# Mutations in a nanobody designed against a Negativicutes head decoration protein

Target, the head decoration protein from Negativicutes: MAELVQNVSSQNFDGLIGGTYPHLLTAGVTIVAGAGALKRGTVLGKVSASGKYTTADSSKTDGSQTGCAILINDVDASGEDDVVTEAYVAGMFNADKLIFGSSDTRAKQEDNLVLHNIYLTANH

Starting nanobody (VHH), numbered sequentially along the chain: EVQLVESGGGLVQAGESLRLSCAASGSTSDAFLQGWYRQPPGKQREGVAAILEGGRIRYAESVKGRFAISKANAKNTVYLQMNSLRPEDTAVYYCKVFWQYSQYWGQGTQVTVSS

The predicted pose of the binder on its target:
């Protein structure tokens, strides 16, 4: 069964969502303990061994180097516990509102995101 | 409109190989993306492999080194060579083309990998 599609207008209060096509899809994700305080719009990668998410970092080799989801709500994963939350797993997003890890850029992650049904606007 | 037809799915044992084909009804050489996606049982559709503009290729981490995507523009066909198959590769595999700001999907072909 597919995840519920949320109303785009109610989720676009900050301009993160860049369009209505492809349809916005969400999924539950677990943010790994120690990932830090993460903001809505953070590009997430999935650690292959655990299936848990953290900020995508193209310098890694554990699976999280490939951006594949966009964080929906601010979370604080700086403690010793994992944080269960939701992420966008498909849709069109305003690239200017995405938050990349300190060693990452739109250029490094865009093709990964496109593979995962996450498309970026051309900045207007 | 582009119509896409997948073929090559089936039942195989772990460690074996399959080759999927996706034939398009017209030229897709100028598509933004041509690729393969899969929907495992009870899960959302996920990206497997794609050819993007300029011939750039991307793979999901779970298939890197095992799967290879290619295309034959003269035949308007995209291929997915799947080697060293595992039970977790079991899914309906869909061909996708993103052309002129629209997504086009095939009907899907079942791949089942038994242990």
């Amino acid at each position: 069964m597919a995840e519920l599609v949320q109303n785009v207008s109610s989720q676009n209060f900050d301009g993160l969502i860049g369009g209505t096509y492809p349809h916005l899809l969400t999924a539950g994700v677990t943010i790994v303990a120690g990932a830090g305080a993460l903001k809505r719009g953070t590009v997430l990668g999935k650690v292959s061994a655990s299936g848990k998410y953290t900020t995508a970092d193209s310098s890694k080799t554990d699976g999280s180097q490939t951006g594949c989801a966009i964080l929906i709500n601010d979370v604080d994963a700086s403690g010793e516990d994992d944080v269960v939350t939701e992420a966008y797993v498909a849709g069109m997003f305003n690239a200017d509102k995405l938050i990349f890890g300190s060693s990452d850029t739109r250029a490094k992650q865009e093709d990964n995101l496109v593979l995962h049904n996450i498309y970026l606007t051309a900045n207007h | 409109e582009v119509q896409l037809v997948e073929s090559g799915g089936g039942l195989v044992q772990a460690g074996e190989s399959l080759r999927l084909s996706c034939a398009a009804s017209g030229s897709t050489s100028d598509a933004f993306l041509q690729g393969w996606y899969r929907q495992p049982p009870g899960k959302q559709r996920e990206g497997v492999a794609a050819i993007l503009e300029g011939g750039r290729i991307r793979y999901a981490e779970s298939v890197k080194g095992r799967f290879a995507i290619s295309k034959a523009n003269a035949k308007n066909t995209v291929y997915l060579q799947m080697n060293s198959l595992r039970p977790e590769d079991t899914a309906v595999y869909y061909c996708k083309v993103f052309w002129q700001y629209s997504q086009y999907w095939g009907q899907g072909t079942q791949v089942t990998v038994s242990s």

All structures and binding effects reported here are computed predictions, and none comes from an experiment.

Mutant 1. The mutation is Y to D at position 59, in CDR2 of the starting design, which serves as the template. The tyrosine only grazes target L115. The prediction makes this mutant a loser for binding, and it is not carried forward. Its position on the target is uncertain, and so slight an original contact does not explain the loss.

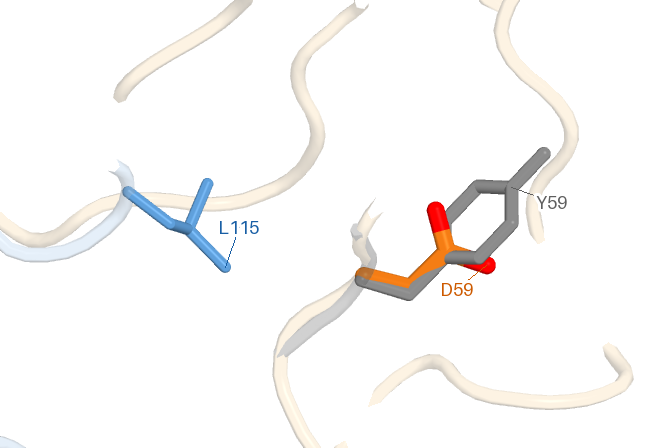
Y to D at position 59 is overlaid on the template's pose near target L115, with the old side chain in gray, the new one in orange and target residues in blue. Throughout, dashed lines are the polar contacts of just the one model drawn; the text goes by what most predictions agree on, which may be fewer bonds.

Mutant 2. The mutations are F to D at position 32 (CDR1) and L to I at position 52 (CDR2). F32 rests against target V114 and Y119, and L52 against target D111 and V114. Predicted binding weakens, and the template stays. No reliable binding arrangement emerges. A charge in place of a ring probably suits this nonpolar patch poorly, although the two mutations are not separated here.

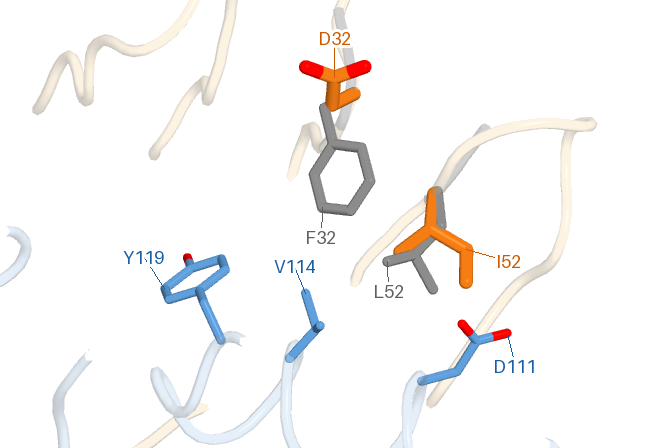
F to D at position 32 and L to I at position 52 are overlaid on the template's pose beside target D111, V114 and Y119.

Mutant 3. The mutation is F to L at position 98 (CDR3), where the phenylalanine lies against target Y119. This mutant is predicted to bind less tightly than the template and is set aside. Its placement is unresolved. In the starting arrangement, the smaller leucine may be unable to replace the contact between two rings.

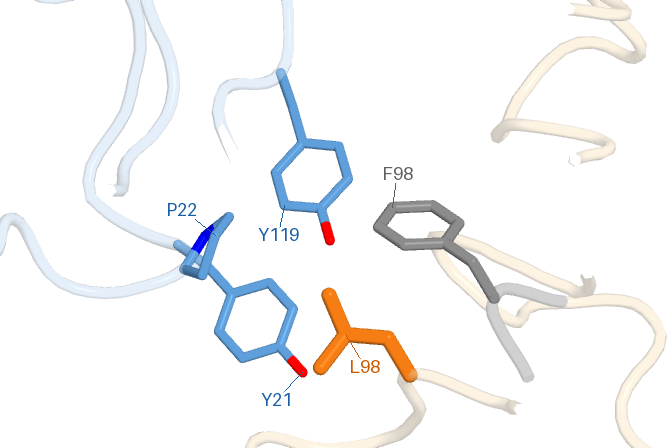
F to L at position 98 is shown with target Y21, P22 and Y119.

Mutant 4. The mutation is R to K at position 56 (CDR2), where the arginine forms a salt bridge with target D111. The model rates this a losing change for binding, so the template is retained. The mutant cannot be placed with confidence. Lysine keeps the charge but is shorter and has fewer hydrogen-bond donors, which may matter for reaching D111.

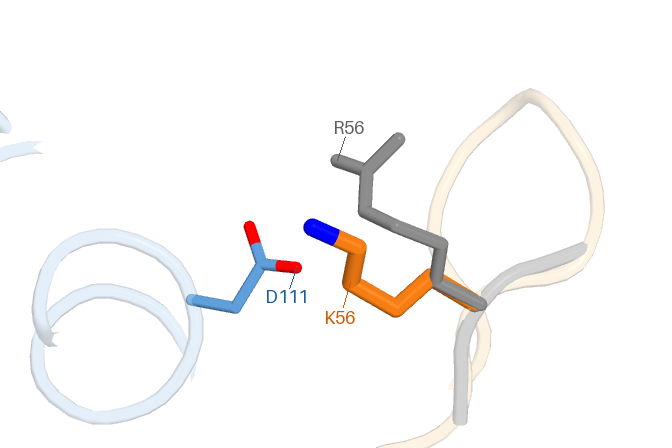
R to K at position 56 is overlaid on the template's pose near target D111.

Mutant 5. The mutations are L to Y at position 33 (CDR1) and S to T at position 102 (CDR3). L33 contacts target V114, while S102 just brushes target Y21. Computed binding strength falls, and neither mutation is kept. The bound geometry is uncertain. The larger tyrosine could crowd V114, but the threonine may also contribute.

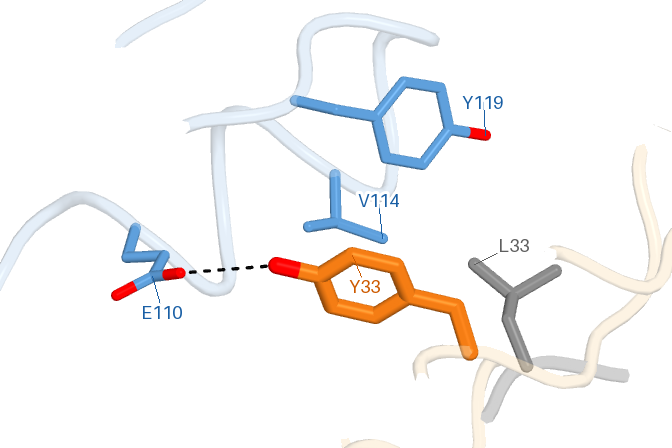
L to Y at position 33 is shown with target E110, V114 and Y119.

Mutant 6. The mutations are R to K at position 56 and Y to F at position 59. They alter the salt bridge to target D111 and the marginal contact with target L115. The mutant is expected to bind less tightly than the template, which remains in place. Again no dependable pose is found. The lysine suffices for a predicted loss in mutant 4, so little can be inferred about the phenylalanine.

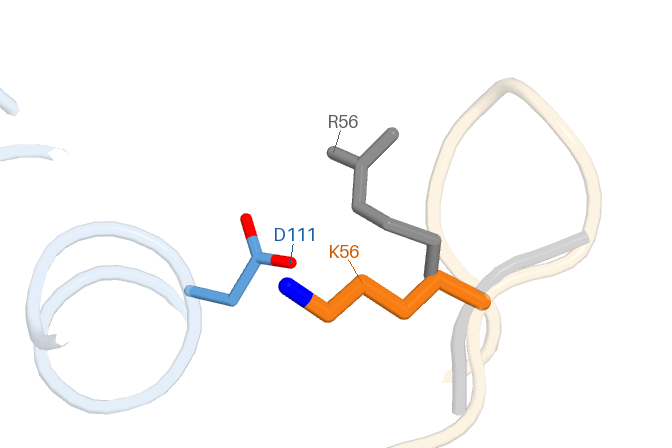
R to K at position 56 is overlaid on the template's pose beside target D111.

Mutant 7. The mutation is R to H at position 58 (CDR2). The arginine lies against target D111 and forms a salt bridge with it. The prediction makes this a winner for binding by a large margin, and it becomes the template. H58 hydrogen-bonds to D111 and fits against E110, D111 and V114 on the target helix.

The whole binder also shifts. Its F32 gains contacts with target Y21, P22 and M92, and its R56 now pairs with target E110. Binder K96 and F98 lose their contacts with target Y119, and binder Q103 loses its backbone hydrogen bond to target Y21. The compact histidine plausibly lets the binder settle into a better overall fit while retaining a polar link to D111.

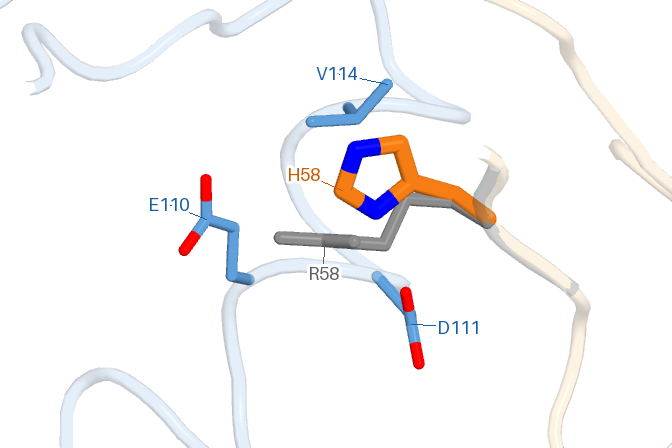
R to H at position 58 is shown with target E110, D111 and V114, with the previous binder overlaid on the new pose.

Mutant 8. The mutation is Y to D at position 59, now in the H58 template, where the tyrosine skims target D111 and L115. Predicted binding strength holds about level, and the template is unchanged. D59 brings a negative charge close to target D111 without evident cost. The contrast with mutant 1 suggests that the new arrangement tolerates changes the starting one does not.

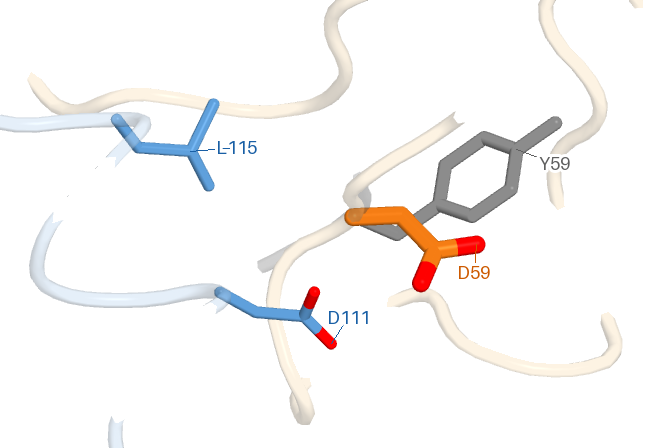
Y to D at position 59 is shown with target D111 and L115.

Mutant 9. The mutations are R to T at position 56 and K to R at position 96 (CDR3). R56 bridges to target E110 but also sits near the positive target R106, and K96 hydrogen-bonds to target N117. The mutant is predicted to bind about as tightly as the template and is not adopted. T56 makes no persistent contact, while R96 keeps the bond to N117. Losing the attraction at position 56 may be offset by losing the repulsion.

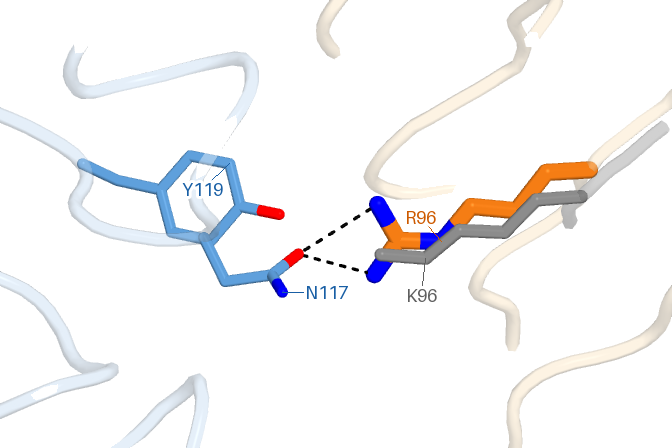
K to R at position 96 is shown with target N117 and Y119.

Mutant 10. The mutations are F to Y at position 32 and Y to H at position 59. F32 nestles among target Y21, P22, M92 and Y119, whereas Y59 has only glancing contact with target D111 and L115. The model marks this pair a heavy loser for binding, and it is discarded. Y32 loses P22, while H59 remains as peripheral as before. Since position 59 tolerates aspartate in this template, the likelier cause is the added hydroxyl at position 32, though it is not tested alone.

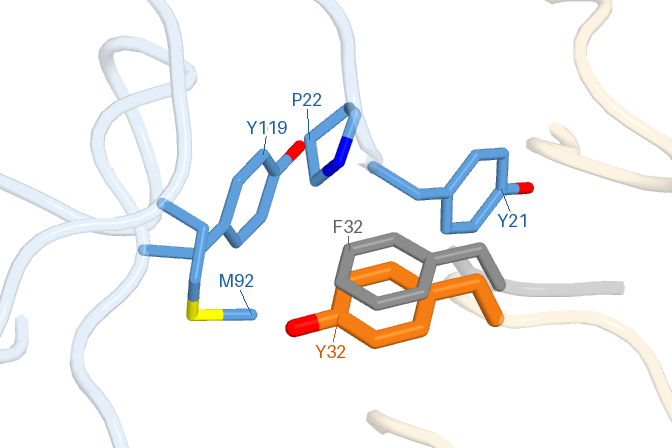
F to Y at position 32 is shown with target Y21, P22, M92 and Y119.

Mutant 11. The mutation is F to L at position 98, whose ring now lies against target Y21 and P22. Computed binding strength persists, and the template keeps its phenylalanine. L98 retains P22 and exchanges Y21 for Y119. Unlike the starting arrangement in mutant 3, the shifted one appears to accept either nonpolar side chain.

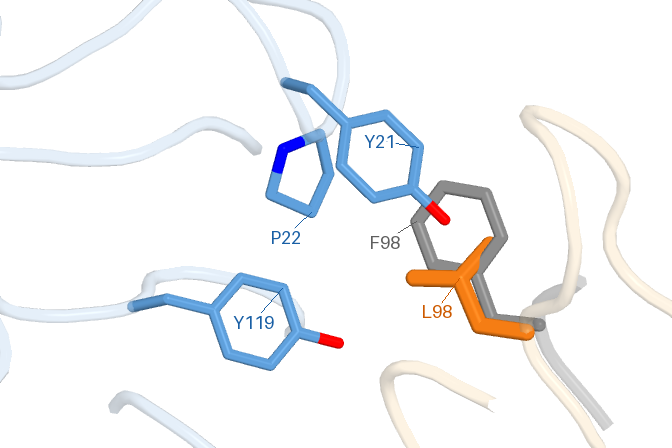
F to L at position 98 is shown with target Y21, P22 and Y119.

Mutant 12. The mutations are Q to V at position 34 (CDR1) and I to K at position 57 (CDR2). Q34 has no lasting target contact, and I57 only grazes target D111. The mutant is predicted to bind more tightly than the template and replaces it, carrying both mutations forward. V34 still makes no regular contact and K57 remains marginal, but the backbone of binder Q100 gains a hydrogen bond to target Y21. The local contacts do not explain the gain. An indirect effect on the loops or a longer-range attraction to the acidic helix is possible, and neither mutation can be credited alone.

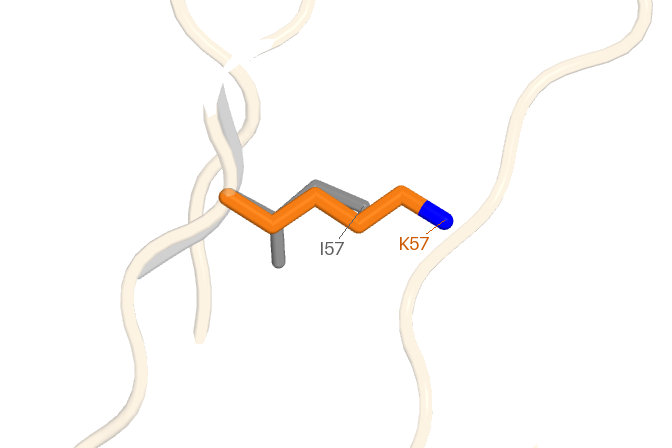
I to K at position 57 is shown, with no target residue close enough to be drawn.

Mutant 13. The mutation is K to G at position 96, where the lysine hydrogen-bonds to target N117. The prediction makes this a loser for binding by a wide margin, and the lysine stays. G96 has no stable contact with the target. Binder Y37 also loses its hydrogen bond to the backbone of target L115, F98 loses target P22, and Y101 loses target Y21, although binder Q100 gains packing against that residue. With arginine tolerated in mutant 9, a long hydrogen-bond donor here probably anchors N117 and helps position the neighboring contacts.

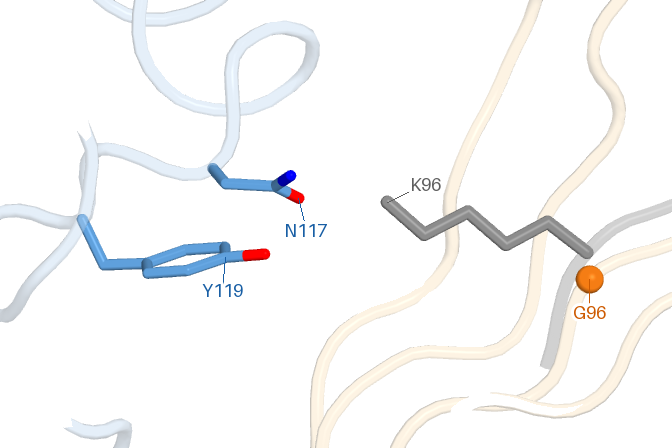
K to G at position 96 is shown with target N117 and Y119.

Mutant 14. The mutations are F to D at position 32 and Y to D at position 101 (CDR3). F32 contacts target Y21, P22, M92 and Y119, and Y101 lies along Y21 and H23 in the target loop. Expected binding strength drops, and the template stands. D32 contacts and hydrogen-bonds to Y21 but loses its other partners. D101 keeps both neighbors and adds hydrogen bonds to Y21 and H23, while binder Y37 gains packing against target L115. These additions apparently fail to make up for the nonpolar contacts lost at position 32.

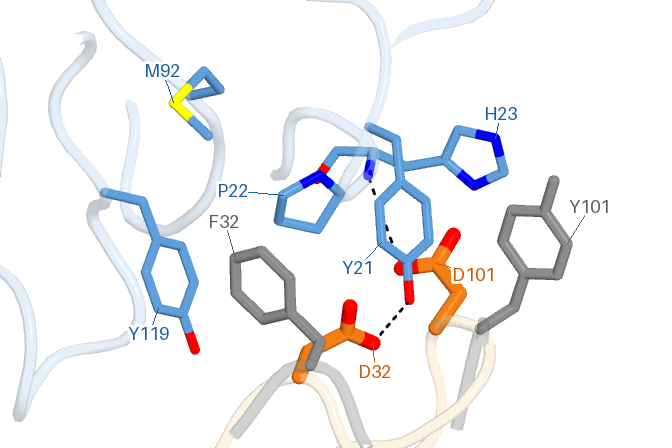
F to D at position 32 and Y to D at position 101 are shown with target Y21, P22, H23, M92 and Y119.

Mutant 15. The mutations are A to Y at position 50 (CDR2) and H to N at position 58. A50 lightly touches target L115, while H58 fits against target E110, D111 and V114 and hydrogen-bonds to D111. The mutant is predicted to bind far less tightly than the template and is rejected. No trustworthy placement is obtained. Tyrosine may be too bulky beside L115, asparagine may lack the packing surface of the histidine ring, or both may apply.

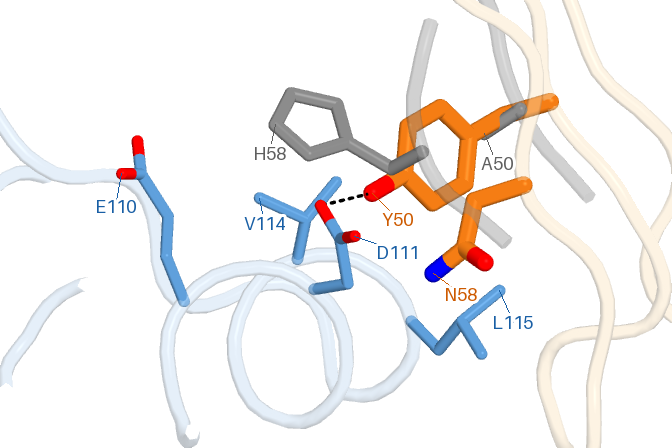
A to Y at position 50 and H to N at position 58 are shown with target E110, D111, V114 and L115.

Mutant 16. The mutation is F to D at position 32 alone, replacing the ring that contacts target Y21, P22, M92 and Y119. The model rates it a heavy loser for binding, so F32 is retained. D32 keeps only Y21, to which it hydrogen-bonds, supporting the inference that this site needs a nonpolar surface. The predicted loss is larger than in mutant 14, which suggests that D101 partly compensates there.

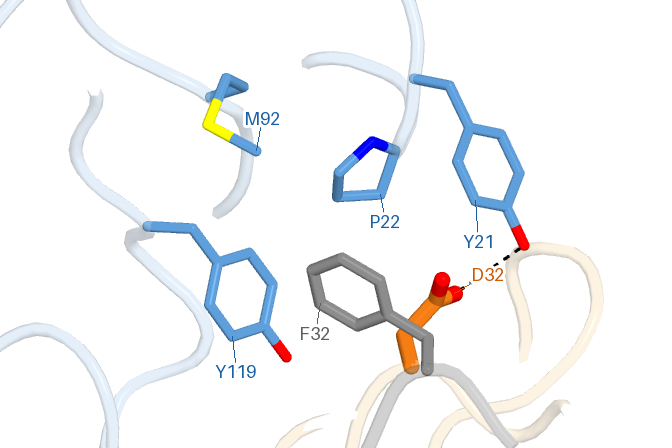
F to D at position 32 is shown with target Y21, P22, M92 and Y119.

Mutant 17. The mutations are W to Q at position 99 and Q to G at position 100, both in CDR3. W99 brushes target Y21, and Q100 hydrogen-bonds to that residue through its backbone. Predicted binding strength grows, and this mutant becomes the template. Q99 makes no sustained contact, G100 keeps the backbone bond, and binder F32 loses target M92. No added contact accounts for the gain. A less bulky, more flexible loop may fit Y21 more easily, but the two mutations are not separated.

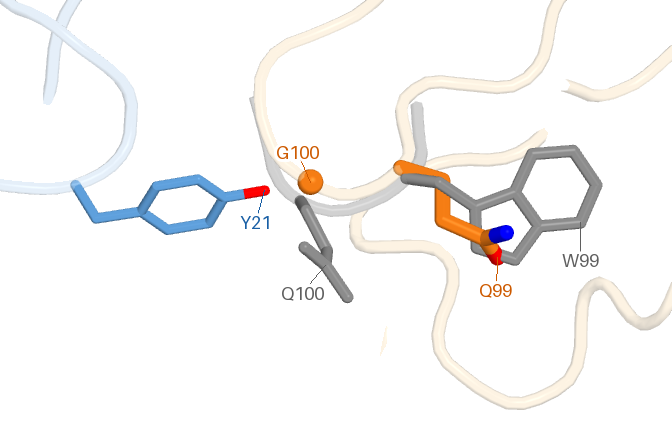
W to Q at position 99 and Q to G at position 100 are shown with target Y21.

Mutant 18. The mutations are S to A at position 29 (CDR1) and R to K at position 56. S29 has no consistent target contact, and R56 bridges to target E110 while lying near target R106. The mutant is predicted to bind about as tightly as the template, which is kept. A29 likewise makes no lasting contact, and K56 preserves the salt bridge without the close approach to R106. Together with mutant 9, this suggests that position 56 is more permissive after the shift than it is in mutant 4.

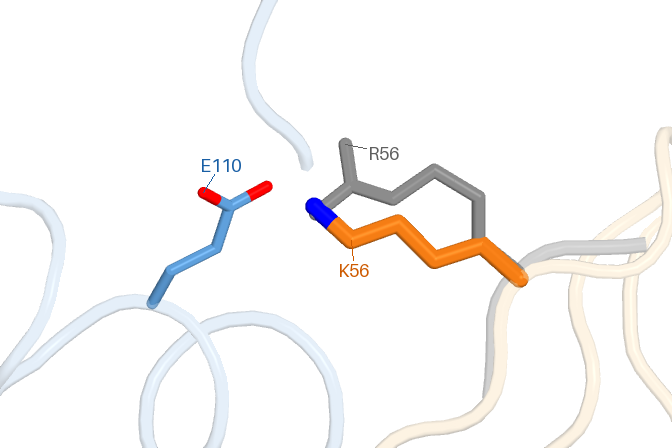
R to K at position 56 is shown with target E110.

The best design overall is mutant 17, which carries V34, K57, H58, Q99 and G100. It is predicted to bind far more tightly than the starting nanobody, and its interface is modelled with confidence.

Final sequence: EVQLVESGGGLVQAGESLRLSCAASGSTSDAFLVGWYRQPPGKQREGVAAILEGGRKHYAESVKGRFAISKANAKNTVYLQMNSLRPEDTAVYYCKVFQGYSQYWGQGTQVTVSS

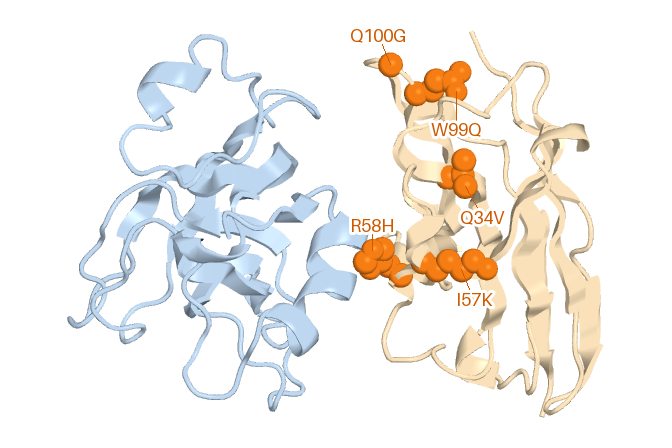
The final complex is shown with the target in pale blue, the binder in pale orange and the side chains that differ from the start as orange spheres.

The predictions favor a binder that spans the target's E110–L115 helix and its Y21–H23 loop. At the helix, they favor histidine at binder position 58, which combines close packing with a hydrogen bond to target D111. In the final model it is supported by binder L52 against target V114 and Y119, a salt bridge from binder K64 to target D111, and a hydrogen bond from binder Y37 to the backbone of target L115. Target N117 appears to need a long hydrogen-bond donor, lysine or arginine, at binder position 96.

At the loop, the predictions favor phenylalanine at binder position 32, against target Y21, P22 and Y119, and a nonpolar residue at position 98 beside P22. Binder position 100 reaches target Y21 through its backbone and needs no side chain, while binder Y101 covers target Y21 and H23. Binder positions 56 and 59 tolerate some variation once H58 is present. The changes to avoid are aspartate, and probably tyrosine, at position 32, glycine at position 96, and tyrosine at position 50 combined with asparagine at position 58.